Study guide: a two-helix minibinder against the very short patch repair endonuclease

The target is the bacterial very short patch repair endonuclease, an enzyme that cuts DNA beside T:G mismatches; the sequence used here may be one domain of it. The structures and binding effects described below are all computed estimates, and only experiments could confirm them.

Target sequence: MDVHDKETRSRNMKAIRSRDTRPELIVRKLLHRNGFRFRVSCGKLPGKPDIWMAKWNTVIFINGCFWHMHECEKFRLPDSRQDFWQKKLNSNRIRDRIKIEELRTLGIRVLTIWECALTGKGKLNDTILLTLFKTWLFSGQSESDIDSGGLTIRK

The starting design is a minibinder of 65 residues. Two of its helices lie against the target.

Starting design: QRSPEERARLLLRIRQYKAAMRYVERVIRRLERRGPGGEPSEEIRHLRRLLRQFRRALIALARQL

The predicted pose of the binder on its target:
């Protein structure tokens, strides 16, 4: 009987867990089912956006609410080492802003979709999410967020 | 009669539909101000169909309260 090596089994388990909890798959499936063309994992663009849509000159960031310090019900500092986590998460938020500004300087449109819109109690159903997304694409607006409360325009 | 948790979820869904409709209406008005070439664009017609669908969904949700 061929026994799988430890490294192969570890990679397989990581892939399974990622699939079960990944907001990016939710967005990718929605876009694919609705006929949108896109590329994933765009490491050459500032901020390594999750999705690039060339037709719309648009990138999409799909952000976890904890790691990107989103002010919503999903964000809560850990009970221990709060000073450490506050500094770490705030550094992430500052870096996010810098990378988004770099993209906007290049003339690229930016949409951030927050985890709270995609999972949990505040999840938007697919019809609402798709409507907000398509309407924003038609609007020509340069930056916006979608979270559990809907769409917010960024100046 | 619904549980408090079920009622809260229905009210949240209603608020989410209303917020989405307000945004769609804002975009339609902006597009109309740009002066279409005689006929409403296909995008405006599509957005108006979505608004009608959302109005129906709101009525259905309100009936469940």
């Amino acid at each position: 009987m061929d026994v799988h090596d430890k490294e192969t089994r570890s990679r397989n388990m990581k892939a399974i867990r990622s699939r079960d909890t990944r907001p990016e798959l939710i967005v990718r499936k929605l876009l694919h089912r609705n006929g949108f063309r896109f590329r994933v994992s765009c490491g050459k663009l500032p901020g390594k956006p999750d999705i690039w849509m060339a037709k719309w000159n648009t990138v999409i960031f799909i952000n976890g609410c904890f790691w990107h310090m989103h002010e919503c019900e999903k964000f809560r500092l850990p009970d221990s080492r709060q000073d450490f986590w506050q500094k770490k998460l705030n550094s992430n938020r500052i870096r996010d802003r810098i990378k988004i500004e770099e993209l906007r300087t290049l003339g690229i449109r930016v949409l951030t979709i927050w985890e709270c819109a995609l999972t949990g109690k505040g999840k938007l159903n697919d019809t609402i999410l798709l409507t907000l997304f398509k309407t924003w694409l038609f609007s020509g607006q340069s930056e916006s967020d979608i979270d559990s409360g809907g769409l917010t325009i960024r100046k | 009669q619904r549980s408090p948790e079920e009622r809260a979820r229905l009210l949240l869904r209603i608020r989410q539909y209303k917020a989405a409709m307000r945004y769609v209406e804002r975009v339609i008005r902006r597009l109309e101000r740009r002066g279409p070439g005689g006929e409403p664009s296909e995008e405006i017609r599509h957005l108006r169909r979505l608004l009608r669908q959302f109005r129906r969904a709101l009525i259905a949700l309100a009936r469940q309260l």

In the modelled complex, helix 1 of the binder runs along a target loop and helix. Arg13 hydrogen-bonds to the backbone of Lys123, Gln16 to the backbones of Gly122 and Ser148, and Tyr17 to Asn125. Further along, Ala20, Tyr23, Val24 and Val27 cover Leu132, Thr135 and their neighbors. Helix 2 adds Glu43 against Phe138, Leu47 against Thr135, and Leu50 and Phe54 around Thr131. Each mutant below is compared with the parent sequence, the best design so far, and replaces it only if its predicted binding is better.

1. His46 of the binder sits on helix 2, at the edge of the interface near the target's Lys134 and Phe138. What does H46F do? Predicted binding is weaker, and the parent sequence stays. His46 makes only slight contact with those two residues, and the model gives Phe46 no reliable placement. A likely reason is that a nonpolar ring gains little beside the charged Lys134.

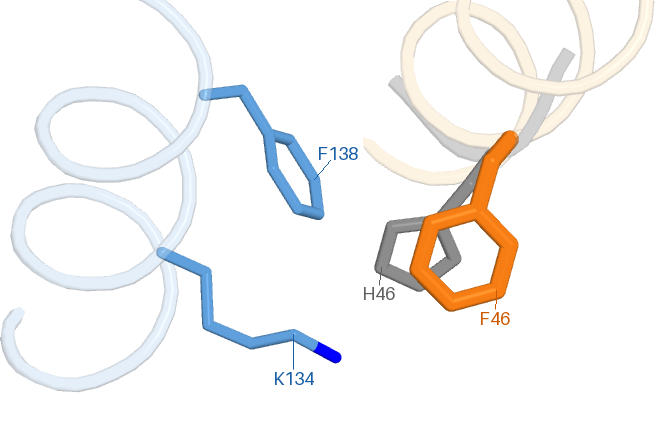
H46F near the target's Lys134 and Phe138, with the old side chain in gray, the new one in orange and the target's residues in blue. Here and below, any dashes link polar atoms that lie close in one sampled model; the text counts only contacts that most of the models share.

2. Tyr17, on helix 1, faces the target's Asn125 and Ile128. How does Y17R fare? This mutant is expected to reduce affinity sharply, so it is not kept. Tyr17 hydrogen-bonds to Asn125 and lies against Ile128; the pose of Arg17 is uncertain. Arginine has no aromatic ring and brings a charge, which probably suits Ile128 poorly.

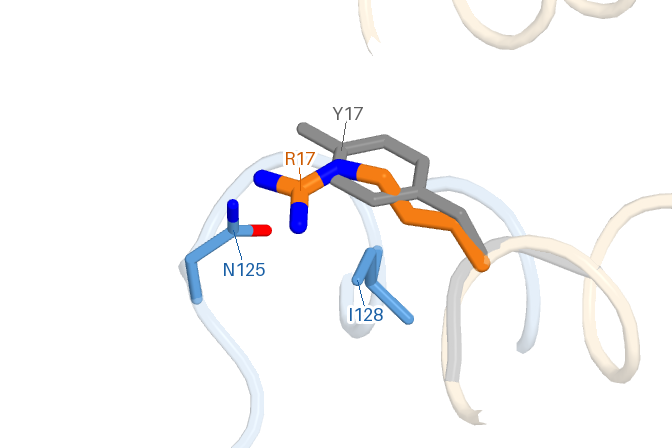
Y17R beside the target's Asn125 and Ile128.

3. Two positions change at once: Val24 in helix 1, against the target's Thr135, and Leu50 in helix 2, against Thr131. What follows from V24Y with L50A? Predicted binding is much weaker, and the parent sequence is unchanged. Neither new side chain is placed with confidence. One residue grows and the other shrinks, so either change of size may disturb the packing, and the pair cannot say which matters more.

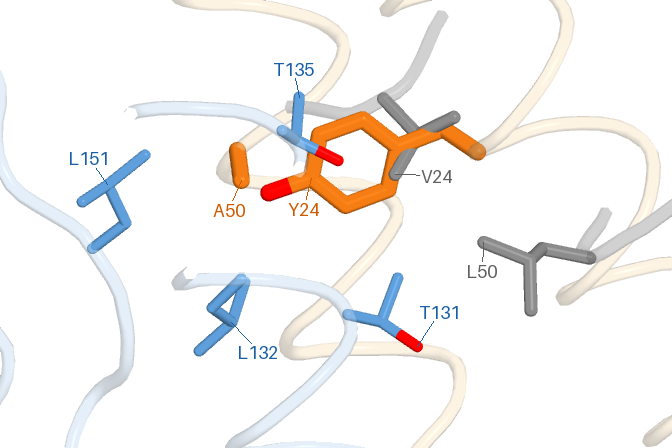
V24Y and L50A, with the target's Thr131, Leu132, Thr135 and Leu151.

4. Ala20 is a small residue on helix 1, resting on the target's Leu132. Does A20L help or hurt? It hurts: the mutant is expected to reduce affinity by a large margin, and alanine remains. Leucine is also nonpolar, so greasiness is not the obvious problem. Its extra bulk probably is, though the model offers no dependable pose for Leu20.

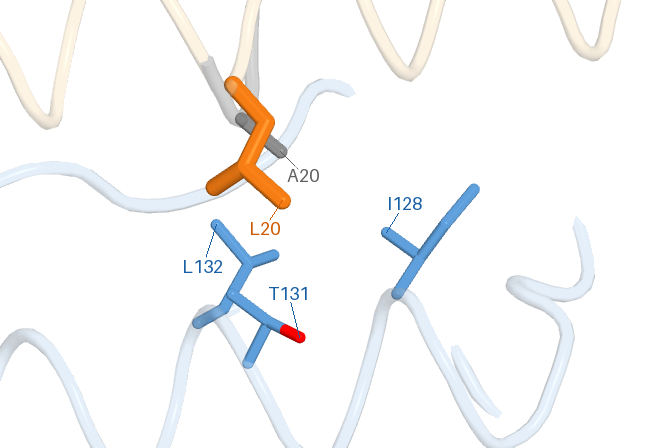
A20L near the target's Ile128, Thr131 and Leu132.

5. Leu12 lies near the start of helix 1, close to the target's Lys121 and Gly122, while Glu43 is on helix 2 against Phe138. What happens with L12A and E43L together? Predicted binding is weaker, so both mutations are dropped. Leu12 makes only slight contact to begin with, whereas Glu43 packs against Phe138. Neither replacement is confidently placed, and the loss cannot be assigned to one of them.

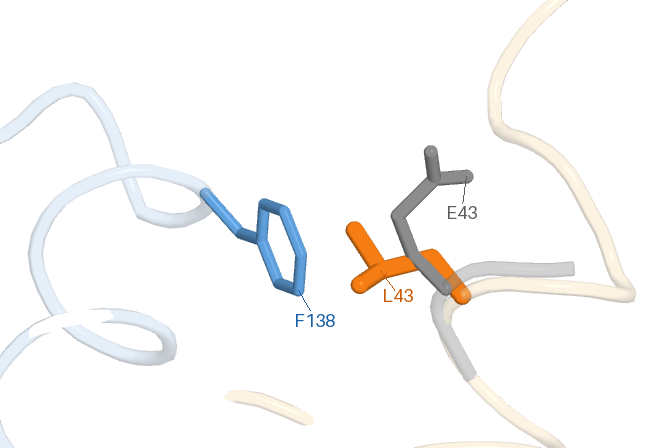
E43L beside the target's Phe138.

6. Arg13 and Tyr17 are neighbors on helix 1, both touching the target's Asn125. What is the effect of R13Q with Y17L? The mutant is expected to reduce affinity, and the parent sequence holds. Arg13 also hydrogen-bonds to the backbone of Lys123, and Tyr17 bonds to Asn125. Leucine cannot form a side-chain hydrogen bond, which may contribute, but the shorter Gln13 may too; neither is placed reliably.

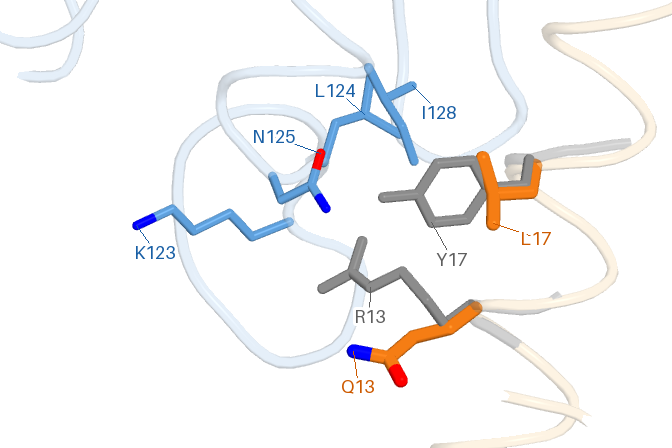
R13Q and Y17L near the target's Lys123, Leu124, Asn125 and Ile128.

7. Tyr23, in the middle of helix 1, has the widest set of contacts: the target's Leu132, Thr135, Trp136, Gln141, Leu151 and Ile153. How does Y23F, made together with L12F, turn out? Predicted binding is far weaker, and neither mutation is carried forward. Phenylalanine keeps the ring but lacks the hydroxyl, so it cannot replace the side-chain hydrogen bond to Gln141. That may matter, but L12F, beside Lys121 and Gly122, clouds the result, and both new poses are uncertain.

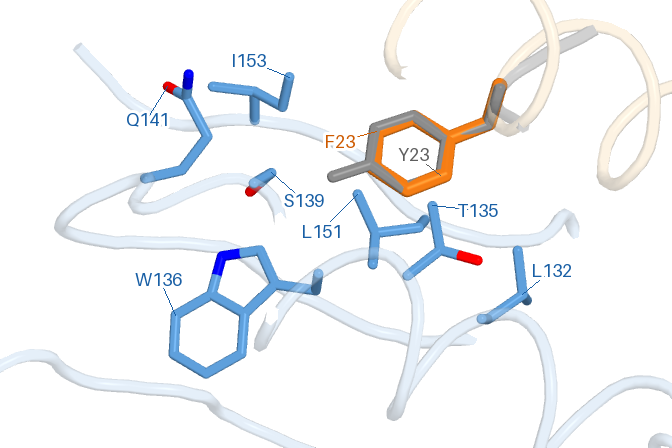
Y23F among the target's Leu132, Thr135, Trp136, Ser139, Gln141, Leu151 and Ile153.

8. Tyr17 is tested again, now with Glu43 on helix 2. What do Y17T and E43T do as a pair? They are expected to reduce affinity, and the parent sequence survives. Threonine keeps a hydroxyl at position 17 but has no ring to cover Ile128, and at position 43 it is smaller than glutamate against Phe138. Lost size is a plausible cause, with the two shares unknown and both poses unclear.

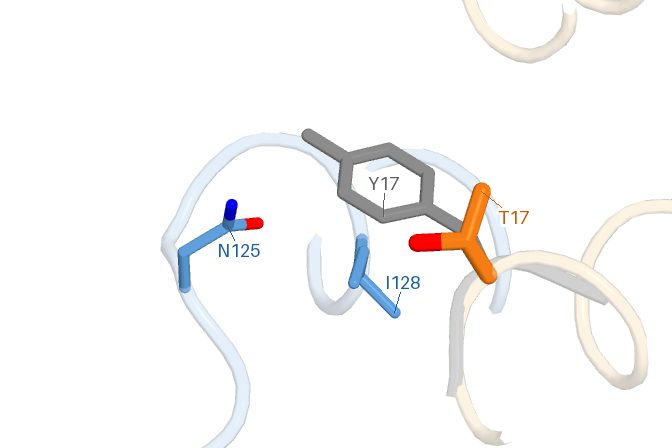
Y17T beside the target's Asn125 and Ile128.

9. Leu47 is on helix 2, packed against the target's Thr135. What does L47A change? Predicted binding drops a long way, and leucine stays. This mutation is alone, so the loss belongs to position 47. Alanine is much smaller and probably leaves the contact poorly filled, although its modelled position is not trustworthy.

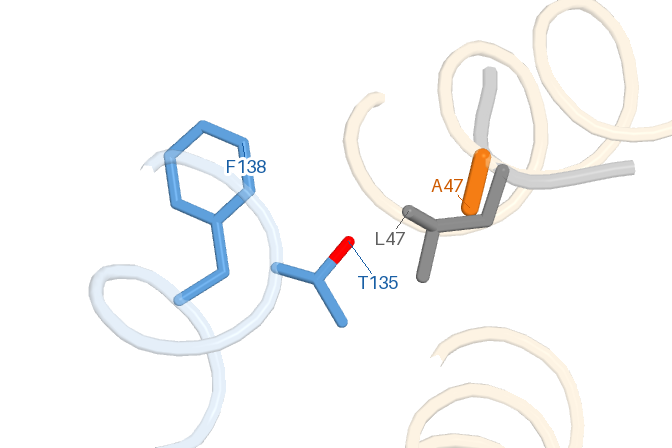
L47A near the target's Thr135 and Phe138.

10. Now one residue from each helix: Tyr23, with its broad contacts and its bond to Gln141, and Phe54, against the target's Thr127 and Thr131. How do Y23L and F54W perform together? The mutant is predicted to bind less well and is set aside. Leucine has neither the ring nor the hydroxyl of tyrosine, while tryptophan is bulkier than phenylalanine. Either could be costly, and with no confident pose for Leu23 or Trp54 the blame stays shared.

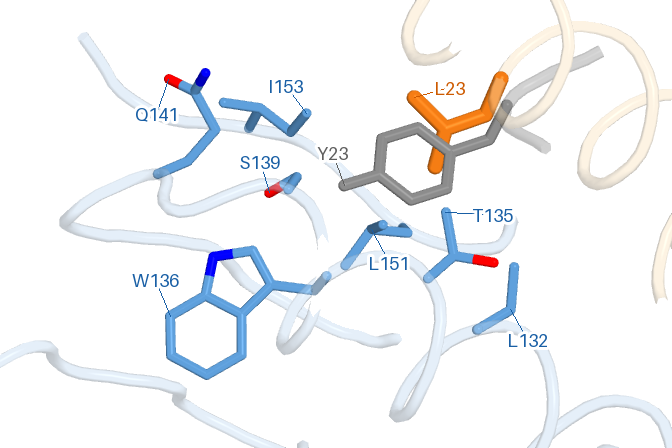
Y23L among the target's Leu132, Thr135, Trp136, Ser139, Gln141, Leu151 and Ile153.

11. Position 47 returns, this time with a polar side chain of roughly leucine's length. What is the result of L47Q? Affinity is expected to fall steeply, and the parent sequence again stays. Leu47 packs on Thr135; Gln47 has no settled pose. Since length is largely kept here, the loss of nonpolar character is the likelier fault.

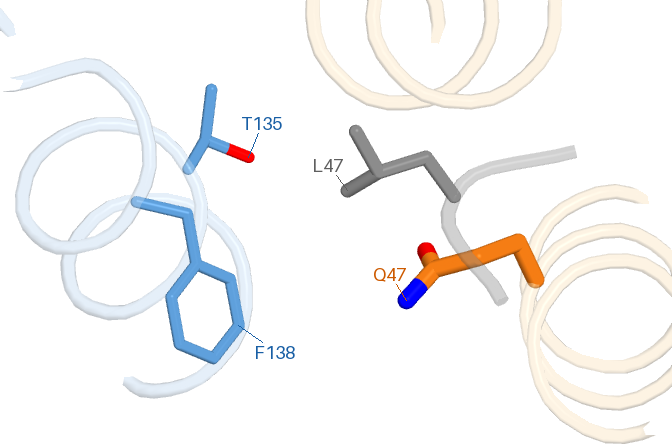
L47Q near the target's Thr135 and Phe138.

12. His46, by the target's Lys134 and Phe138, is tried with another nonpolar residue. Does H46L improve matters? No, predicted binding is weaker and histidine remains. The original contact is slight, and Leu46 is not placed with confidence. As with Phe46, a side chain that offers nothing to a charged lysine is a reasonable explanation.

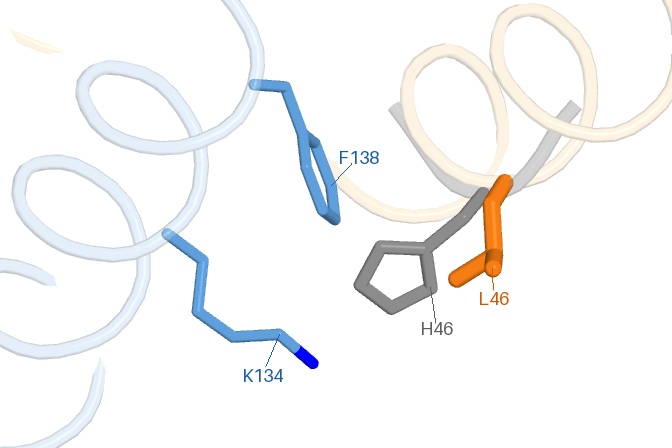
H46L near the target's Lys134 and Phe138.

13. The next mutant makes both its changes polar: Val24, against Thr135, and His46, near Lys134. What do V24T and H46D do? Predicted binding is far stronger, and this mutant becomes the parent sequence. Thr24 still packs on Thr135 and adds a hydrogen bond to it, while Asp46 forms a salt bridge with Lys134. Elsewhere, Phe54 gains Ile128, and Tyr23 gives up its packing on Leu132 and Gln141 but keeps its hydrogen bond to Gln141. Opposite charges attract, which probably favors Asp46, but the two mutations' shares cannot be separated.

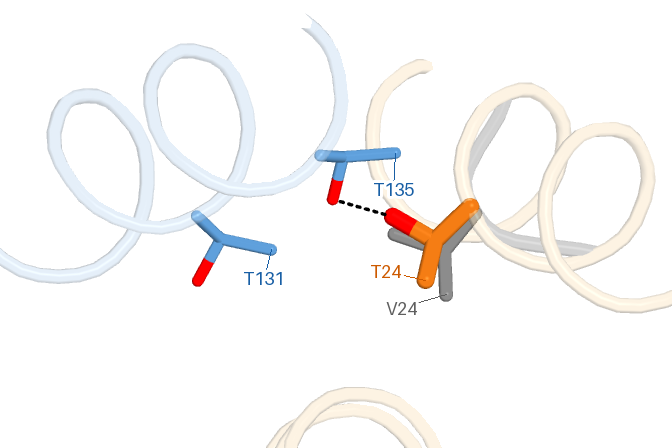
V24T beside the target's Thr131 and Thr135.

14. Arg48 is on helix 2 and has no steady contact with the target. What does R48Q do? Predicted binding is essentially unchanged, so the parent sequence is retained. Gln48 has no steady contact either, and a residue that does not touch the target can plausibly change without much effect.

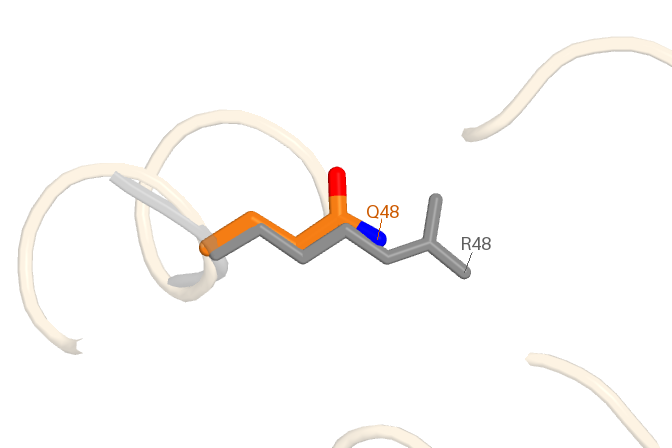
R48Q, with no target residue close enough to be drawn.

15. Phe54, on helix 2, now packs on the target's Thr127, Ile128 and Thr131. What comes of F54Y, which adds just a hydroxyl? The mutant is expected to reduce affinity greatly, and phenylalanine stays. The added polar group may be unwelcome in a contact that includes Ile128, but Tyr54 has no dependable pose to show how.

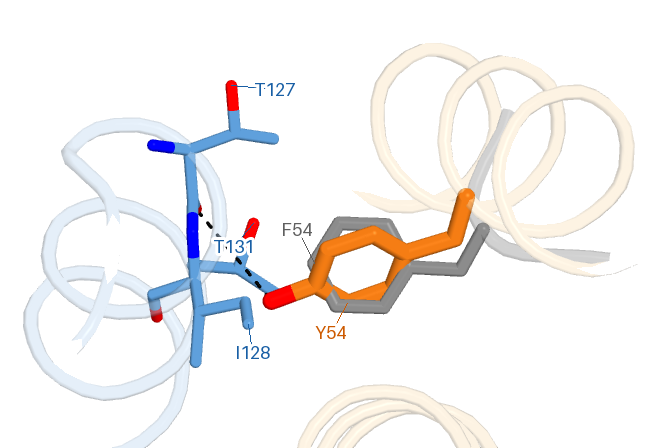
F54Y near the target's Thr127, Ile128 and Thr131.

16. Arg30, late in helix 1, lies near the target's Gln141, and Asp46 holds its salt bridge with Lys134. What happens with R30H and D46N? Predicted binding is much weaker, and both are rejected. Asparagine is neutral, so it cannot keep the salt bridge, a likely part of the loss. R30H may also contribute, and neither new side chain is modelled reliably.

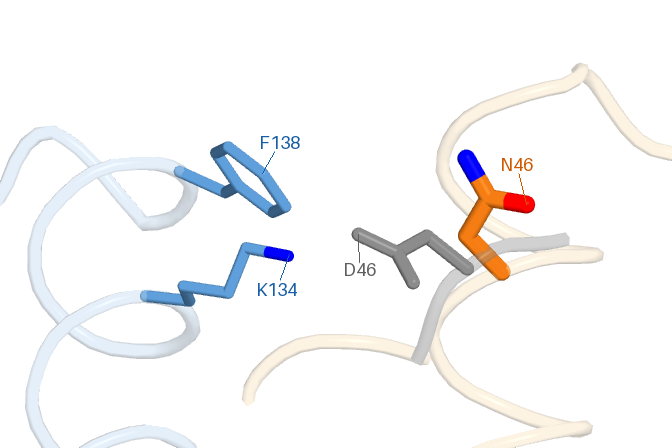
D46N near the target's Lys134 and Phe138.

17. Arg30 is changed again, this time alone. How does R30Q do? The mutant is expected to enhance affinity by a large margin and becomes the new parent sequence. Yet Arg30 has only a slight contact with Gln141, and Gln30 has the same. The listed contacts do not explain the gain.

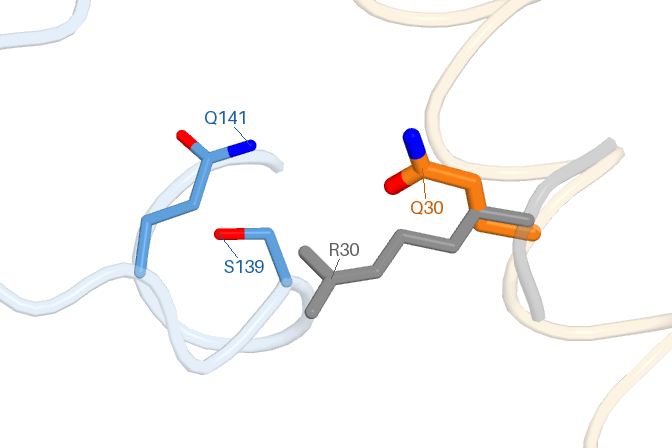
R30Q near the target's Ser139 and Gln141.

18. Ala20, still resting on Leu132, is offered a charged side chain. What does A20E do? Predicted binding is far weaker, and alanine is kept. Glutamate is both larger and charged, and either property could suit the nonpolar Leu132 badly. Since A20L also fails in the predictions, size alone may be enough. Glu20 has no clear pose.

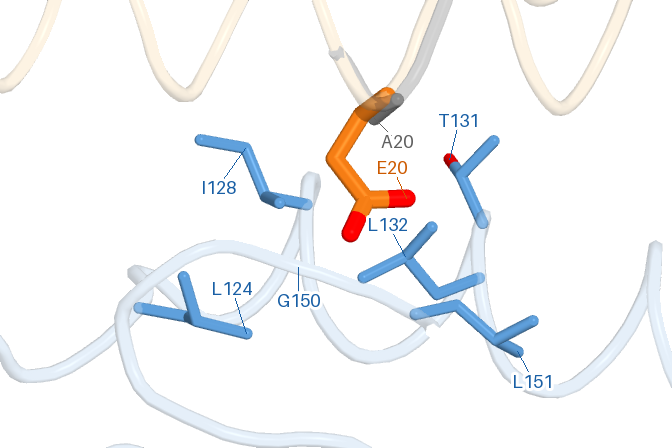
A20E near the target's Leu124, Ile128, Thr131, Leu132, Gly150 and Leu151.

19. Tyr23 now packs on the target's Thr135, Trp136, Leu151 and Ile153 and bonds to Gln141. What is the effect of Y23H? There is no real change in predicted binding, and tyrosine stays. His23 packs only on Leu151 and hydrogen-bonds to its backbone, while Thr24 loses its packing on Thr135. Histidine is also aromatic and able to hydrogen-bond, which may be how it makes up for the lost contacts.

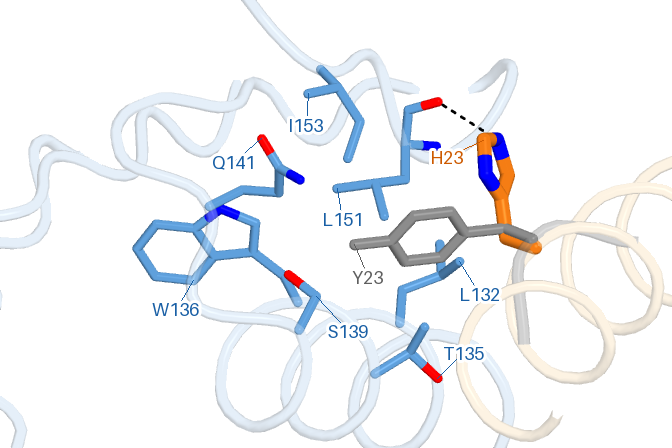
Y23H among the target's Leu132, Thr135, Trp136, Ser139, Gln141, Leu151 and Ile153.

The best design is therefore the parent sequence from R30Q, which carries V24T, R30Q and H46D and is predicted to bind far more strongly than the starting design.

Final design: QRSPEERARLLLRIRQYKAAMRYTERVIRQLERRGPGGEPSEEIRDLRRLLRQFRRALIALARQL

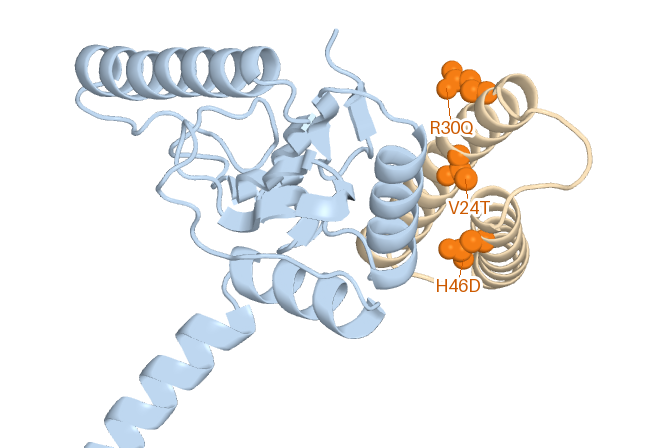
The whole final complex, with the target in pale blue, the binder in pale orange, and the side chains that differ from the start as orange spheres.

What does this target want from a binder? The predictions favor two helices with a nonpolar core and well-placed polar contacts around it. On helix 2, position 47 needs a leucine-sized nonpolar side chain over Thr135, since both alanine and glutamine do badly. Position 54 favors phenylalanine near Thr127, Ile128 and Thr131; tyrosine is costly there, and tryptophan is doubtful. On helix 1, position 20 should stay small against Leu132.

Polar groups help where they have a partner. Aspartate at position 46 suits Lys134, while nonpolar residues there do worse. Threonine at 24 can bond to Thr135, though its benefit is seen only alongside Asp46. Position 23 favors an aromatic residue that can hydrogen-bond, either tyrosine or histidine. Tyrosine is the best residue tried at 17, facing Asn125 and Ile128.

Other lessons are looser. Arg13, Glu43 and Leu50 are changed only in company, so keeping them is the cautious choice. Glutamine is favored at 30 for reasons the contacts do not show, and position 48 appears free to vary. The things to avoid are bulk at 20, lost nonpolar cover at 47, and a neutral side chain in place of the acid facing Lys134.